# Mutating a minibinder against a DUF523 domain-containing protein

An isoleucine sits on a helix among the long, charged side chains of a lysine, a glutamate and an arginine. It belongs to our target, a DUF523 domain-containing protein from Eubacteriales, and our binder is a helical protein of 91 residues. All structures and binding effects here are computed, and none is measured.

The target sequence is MRPVWLVSACLLGERCRYDGGHCYDPAVEELKKRADVVPVCPETLGGLEAPRAPSEIVGGTGADVWNGTAKVLDAEGRDRTQAFLTGAKKAMEICKRCGAHSALVKSNSPSCGYGTIYDGSFGDTKRGGNGVFTQLLLDRGVRVVCDGDAAVRR

The binder starts as NEEENETEEERKKRLFWNPLQLLLYLHSLDEKEDEEELEEGERARENMKEQAKKFMQGKISFEEFKEATSGSKQLSHLKGMIYGYARFLFQ

Predicted structure:
Amino acid sequence: MRPVWLVSACLLGERCRYDGGHCYDPAVEELKKRADVVPVCPETLGGLEAPRAPSEIVGGTGADVWNGTAKVLDAEGRDRTQAFLTGAKKAMEICKRCGAHSALVKSNSPSCGYGTIYDGSFGDTKRGGNGVFTQLLLDRGVRVVCDGDAAVRR
Amino acid sequence: NEEENETEEERKKRLFWNPLQLLLYLHSLDEKEDEEELEEGERARENMKEQAKKFMQGKISFEEFKEATSGSKQLSHLKGMIYGYARFLFQ
Repeated sequence: MRPVWLVSACLLGERCRYDGGHCYDPAVEELKKRADVVPVCPETLGGLEAPRAPSEIVGGTGADVWNGTAKVLDAEGRDRTQAFLTGAKKAMEICKRCGAHSALVKSNSPSCGYGTIYDGSFGDTKRGGNGVFTQLLLDRGVRVVCDGDAAVRR
Repeated sequence: NEEENETEEERKKRLFWNPLQLLLYLHSLDEKEDEEELEEGERARENMKEQAKKFMQGKISFEEFKEATSGSKQLSHLKGMIYGYARFLFQ
């Protein structure tokens, strides 16, 4: 049976990023040879449009957003916390229904960042931590791999 | 050791049709203040289902599927994922 992987939709060439673009990663073609790939974009599942103002987690990490001690704000100061939480829950439901146990996520993203995220200053600086969706994936025992990670390539 | 027994038709249903139905169901649960928007949402979801069936049956191409479903504002935020499902499973 082929494993099923969730993949951040922008890595597959879908124009769902905040800037209306994508960040297609050719390593996905190698993954498709050994896995069935299911794209998700938690931010648009939560009702956010593409394009949109970029967002960062402010006051902590994705874990802190789930605990209620941090927020997701966009560059115009709007609170996107509920959209991110709702979108992560919808993406997790897709994960469960598709039988995925692994996910390839986009680095540094406030939804999908794994190990490193932007720090909420909107100043191109980073902190250790996970995005809102990635934290949910990890809490549910899903294996997470980041774009550019050697594990994607073997 | 487990061997894959799933037919190609069953795989496409599991990885395209079923996720699409879930996305459309979740969209139907989003609260709207306007009855007109609710009705537009229903029409958009029904058209998406109809065109997706035609696409799975090979009656229309991927580009025809995109064209037939691209006009609705109601699903605009989900189309990237929907077309991603279609593109990556039917290459």

At the outset, the binder's helix 1 lies against that isoleucine, target I94, and forms salt bridges with target D36. Helix 4 covers the target's V38 to C41 stretch and nearby L45. Every mutation is in the binder, and each mutant is compared with the best design so far, which we call the template.

## M81→W

Would M81→W bind the target more weakly than the template, or more strongly? More weakly, the prediction says. M81, on helix 4, nestles against target V40, C41 and L45, whereas the tryptophan mutant has no reliable pose. A rigid double ring probably cannot fit where flexible methionine does, so M81 stays.

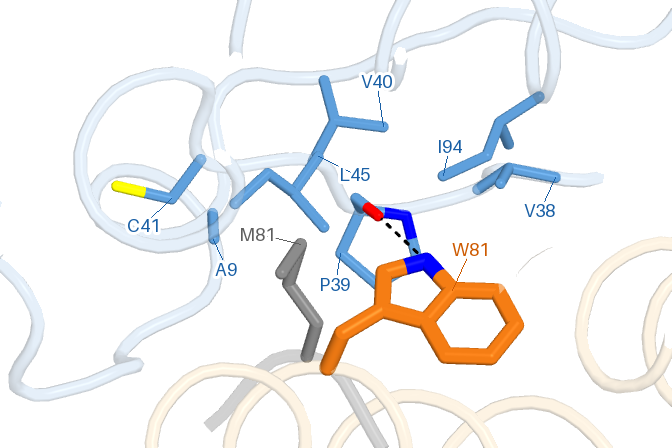
M81→W near target V40, C41 and L45, with the old side chain gray, the new one orange and target residues blue. Only one of the repeated predictions is pictured each time, with dashes for its possible hydrogen bonds; some don't hold up in repeat predictions, and the text doesn't count them.

## R87→H

Does R87→H improve recognition of the target? No, predicted recognition is essentially unaffected. R87, on helix 4, forms a salt bridge with target E14, while the shorter, mostly uncharged histidine finds no lasting partner. The bridge apparently contributes little, and the template is unchanged.

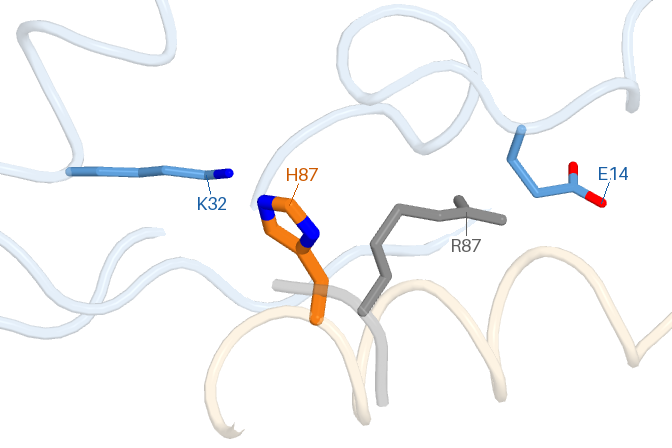
R87→H near target E14 and K32.

## L22→I + E42→K

Is L22→I + E42→K affinity-enhancing, affinity-reducing or neutral? It is predicted to be enhancing, and it becomes the template. On helix 1, L22 touches target E93, I94 and R97, and isoleucine keeps I94 and R97. Position 42, on helix 2, has no steady contact before or after.

The binder also shifts. Its P19 gains target V38, Y25 gains target R97 and L26 gains target I94, while L15 leaves target V4 and R87 loses its salt bridge. Helix 1 may be better seated, but this mutant alone cannot divide the credit between its mutations.

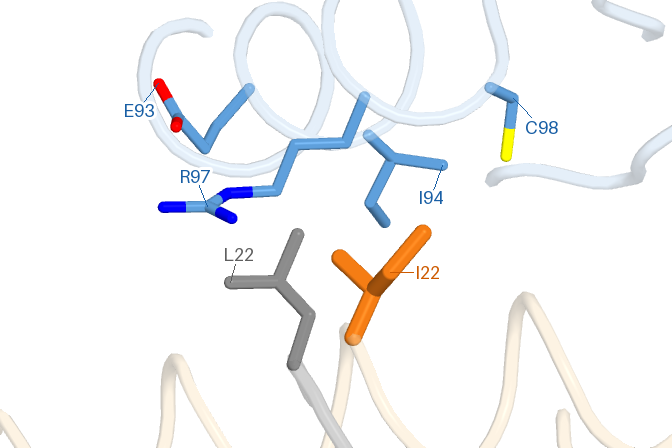
L22→I near target E93, I94, R97 and C98.

## I22→L + K79→H

Is it true that I22→L + K79→H and the template bind about equally? No, the mutant is predicted to bind worse and is set aside. Leucine regains target E93, and binder P19 trades target V38 for C98. Binder Y25 loses target R97, and L26 loses target I94. Position 79, on helix 4, holds no target contact either way. The reversal on helix 1 casts suspicion on leucine, though both mutations remain possible causes.

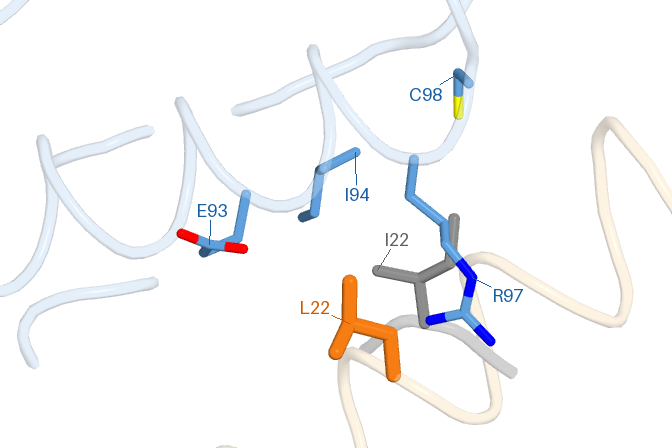
I22→L near target E93, I94, R97 and C98.

## I22→G

Can we tell whether I22→G damages the interface? Yes, predicted binding suffers badly. Isoleucine rests on target I94 and R97, and with glycine no dependable pose emerges. Glycine removes the side chain and tends to loosen helices, and either could explain the loss. I22 stays.

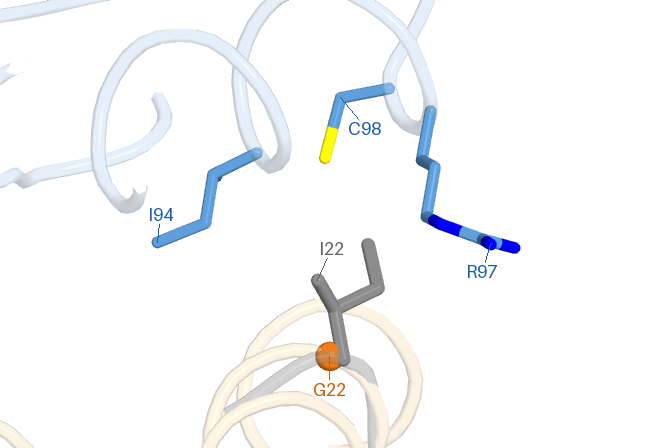
I22→G, laid onto the template's pose, near target I94, R97 and C98.

## K79→H

Would K79→H alone bind more weakly or more strongly? Far more strongly, by prediction, and it becomes the template. Neither residue at this helix 4 position steadily touches the target, so the contacts do not explain the gain. We do learn about I22→L + K79→H, however: it differs from this mutant only at position 22, so leucine is its liability.

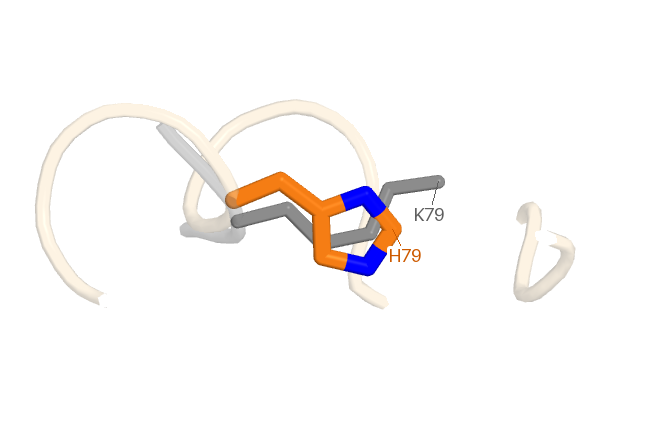
K79→H, with no target residue close enough to be drawn.

## I22→Y

Does I22→Y improve recognition? No, predicted recognition worsens sharply, and I22 stays. Tyrosine touches target E93 as well as I94 and R97, but the binder shifts. Its R14 exchanges a salt bridge with target D36 for a hydrogen bond to the backbone of target C98, and L15 reaches target V4. Meanwhile R11 leaves target R2, and P19 leaves target V38. The bulky ring seems to push helix 1 out of its preferred seat.

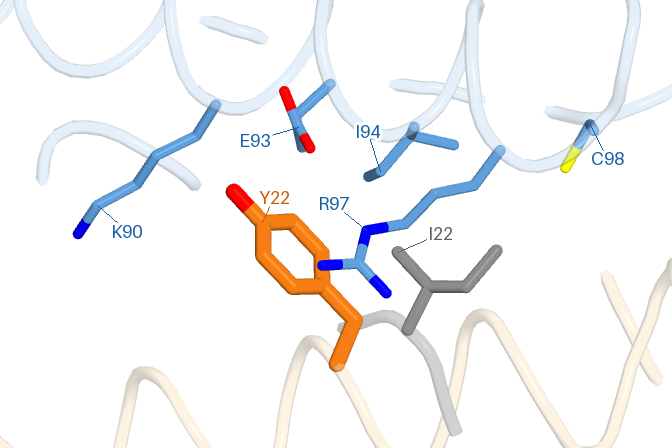
I22→Y near target K90, E93, I94, R97 and C98.

## L26→F

Should we class L26→F as enhancing, reducing or neutral? It strongly reduces predicted affinity and is dropped. L26, a turn along helix 1 from I22, lies against target K90, E93 and I94. With phenylalanine, the binder cannot be placed with confidence. Both side chains are hydrophobic, so shape or bulk is the likely problem.

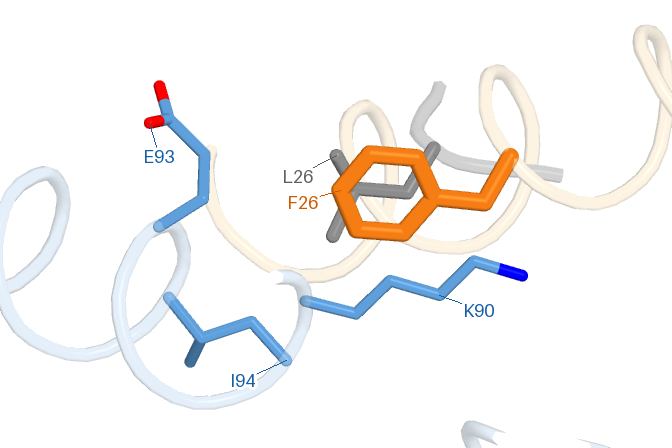
L26→F near target K90, E93 and I94.

## L26→R

Is it true that L26→R binds about as well as the template? No, it is predicted to bind far worse, and L26 stays. Leucine's packing on target K90, E93 and I94 gives way to an uncertain pose. Arginine could in principle pair with E93, but it also brings positive charge near K90. Taken with phenylalanine, this suggests a site suited to a modest aliphatic side chain.

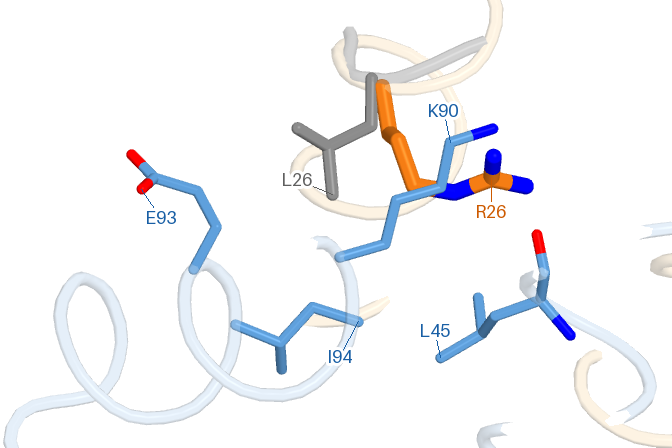
L26→R, laid onto the template's pose, near target L45, K90, E93 and I94.

## H77→S

Does H77→S harm the interface? Yes, predicted binding suffers greatly. H77, on helix 4, lies against G47 in a target loop, and the serine mutant lacks a trustworthy pose. Glycine leaves its backbone accessible to a flat ring, and serine is probably too short to cover it. H77 stays.

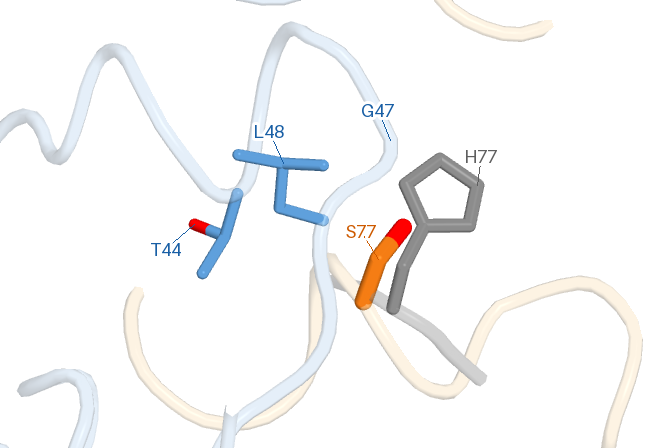
H77→S near target T44, G47 and L48.

## I22→K

Is I22→K the weaker or the stronger binder? Much the weaker, by prediction, so I22 stays. Isoleucine's hold on target I94 and R97 is replaced by no convincing pose. Lysine would put a positive charge beside both a hydrophobic side chain and an arginine. With leucine, glycine and tyrosine also falling short, this position appears to select for shape as well as hydrophobicity.

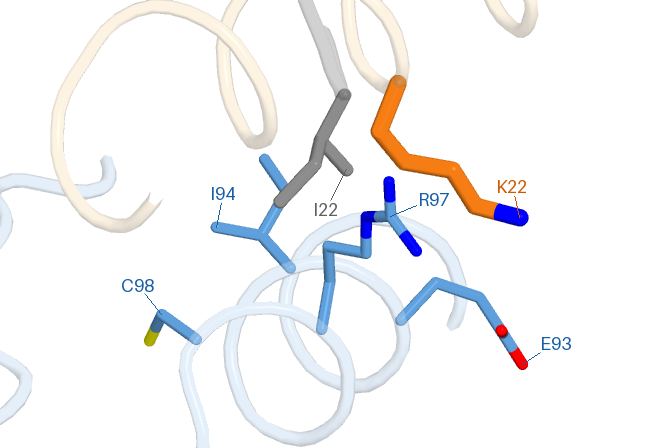
I22→K near target E93, I94, R97 and C98.

## E39→K

Does E39→K improve recognition? Yes, predicted recognition improves, and this mutant becomes the template. Binder position 39 is on helix 2 and has no steady target contact with either residue. The charge reversal might act at long range or within the binder, but the contacts offer no explanation.

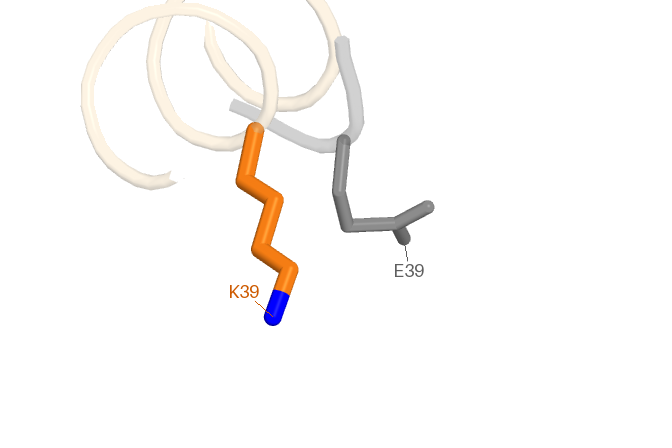
E39→K, with no target residue close enough to be drawn.

## P19→F

Is P19→F enhancing, reducing or neutral? It enhances predicted affinity and is carried forward. On helix 1, proline touches target V38 and C98. Phenylalanine keeps V38, leaves C98 and adds target P39 and I94, plausibly filling the hydrophobic space between the target's strand and helix.

Elsewhere, binder F88 gains target V28 but loses its backbone hydrogen bond to target K32. Binder M81 leaves target P39, and the salt bridge from R14 to target D36 disappears. The new packing seems to outweigh these losses.

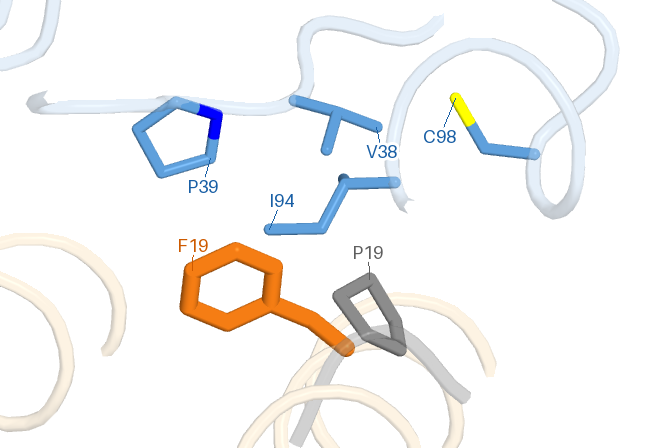
P19→F near target V38, P39, I94 and C98.

## Y85→H

Is it true that Y85→H and the template bind about equally? Yes, they are predicted to be about equal, and Y85 stays. On helix 4, Y85 packs against target V37, V38 and P39. It hydrogen-bonds to the backbone of V37, and its own backbone bonds to target E14. Histidine keeps only the V37 hydrogen bond and the P39 packing, while binder F88 regains its bond to target K32. A smaller polar ring apparently suffices.

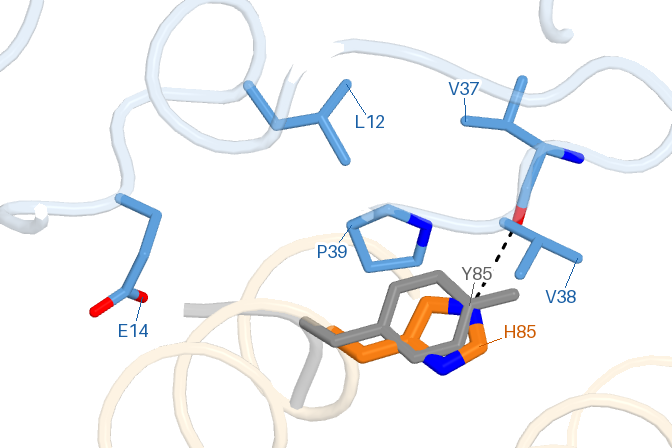
Y85→H near target E14, V37, V38 and P39.

## Y85→V

Can we tell whether Y85→V damages the interface? Yes, predicted binding deteriorates severely, and the mutant is dropped. Of tyrosine's contacts, valine retains only target P39, and binder S76 also loses its hydrogen bond to target E49. Unlike tyrosine and histidine, valine has no side-chain group that can bond to the backbone of target V37. That bond, or the ring presenting it, is probably what matters.

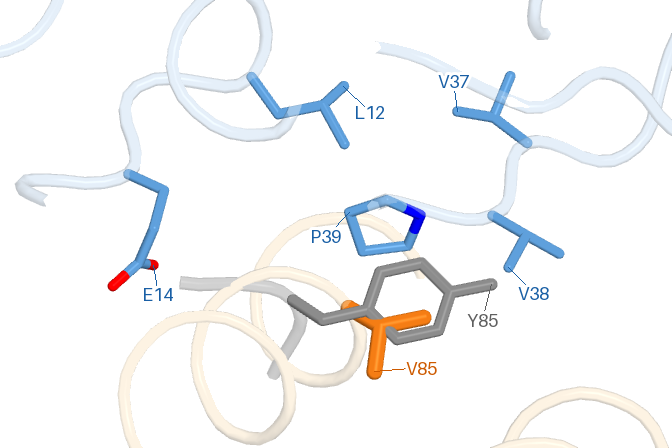
Y85→V near target E14, V37, V38 and P39.

## L23→I

Would L23→I bind more weakly or more strongly? Probably neither, as the predictions are roughly level. L23, on helix 1, only grazes target L45 and I94, while isoleucine settles against I94. Firmer contact brings no evident benefit here, and L23 stays.

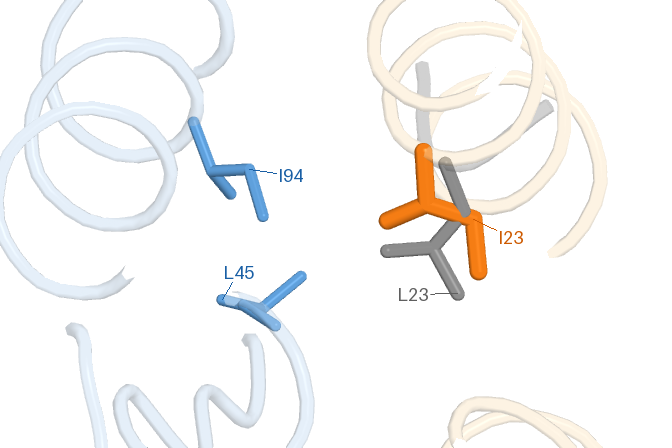
L23→I near target L45 and I94.

## S76→H

Does S76→H improve recognition? No, predicted recognition holds steady, and S76 stays. Serine and histidine both hydrogen-bond from helix 4 to E49 in a target loop. The position seems to tolerate different sizes while that bond is preserved.

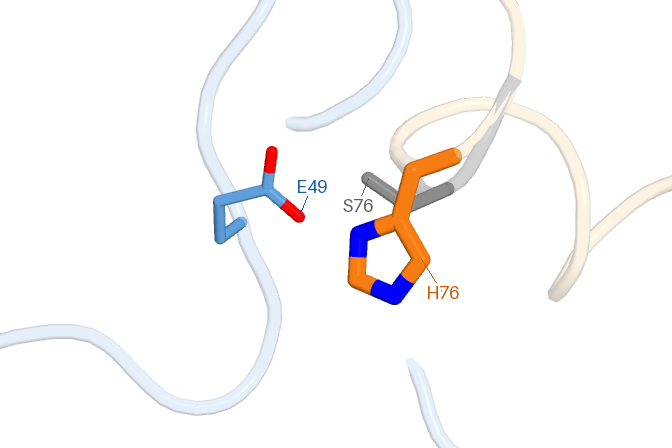
S76→H near target E49.

## F19→K

Is F19→K enhancing, reducing or neutral? It reduces predicted affinity, so F19 stays. Lysine still lies along target V38 and P39 and adds a hydrogen bond to the P39 backbone, while binder M81 gains target T44. But position 19 no longer reaches target I94. Proline misses I94 too, which suggests that spanning strand and helix is phenylalanine's advantage.

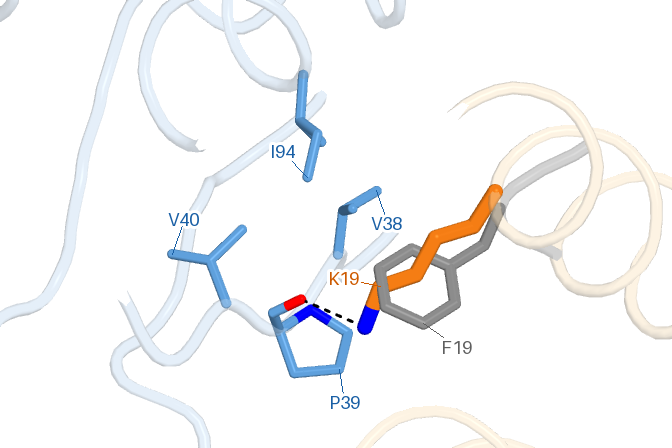
F19→K near target V38, P39, V40 and I94.

## What this target wants from a binder

The best design carries P19→F + L22→I + E39→K + E42→K + K79→H. It has a confidently modelled interface and is predicted to bind far better than the starting design.

Its sequence is NEEENETEEERKKRLFWNFLQILLYLHSLDEKEDEEELKEGKRARENMKEQAKKFMQGKISFEEFKEATSGSKQLSHLHGMIYGYARFLFQ

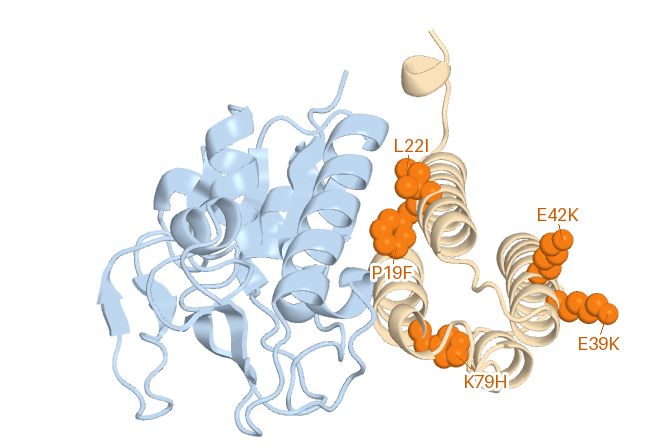
The whole final complex, with the target pale blue, the binder pale orange and the side chains that differ from the start as orange spheres.

On the binder's helix 1, the predictions favor closely fitted hydrophobes around target I94: an aromatic ring at 19 that also covers target V38 and P39, isoleucine at 22 and leucine at 26. Around them, binder Y25 rests on target R97, while R11 and D30 form salt bridges with target D36 and K90, though no mutant tests these residues.

On helix 4, they favor histidine at 77 over target G47, methionine at 81 against target V40, C41 and L45, and a ring at 85 that can hydrogen-bond to the backbone of target V37. Binder F88, also untested, covers target L12, V28, K32 and V37. Positions 23, 76 and 87 tolerate the substitutions tried, while H79 and K39 are favored without any steady target contact.

The predictions argue against larger rings at 22, 26 and 81, positive charges at 19, 22 and 26, and small side chains at 22, 77 and 85.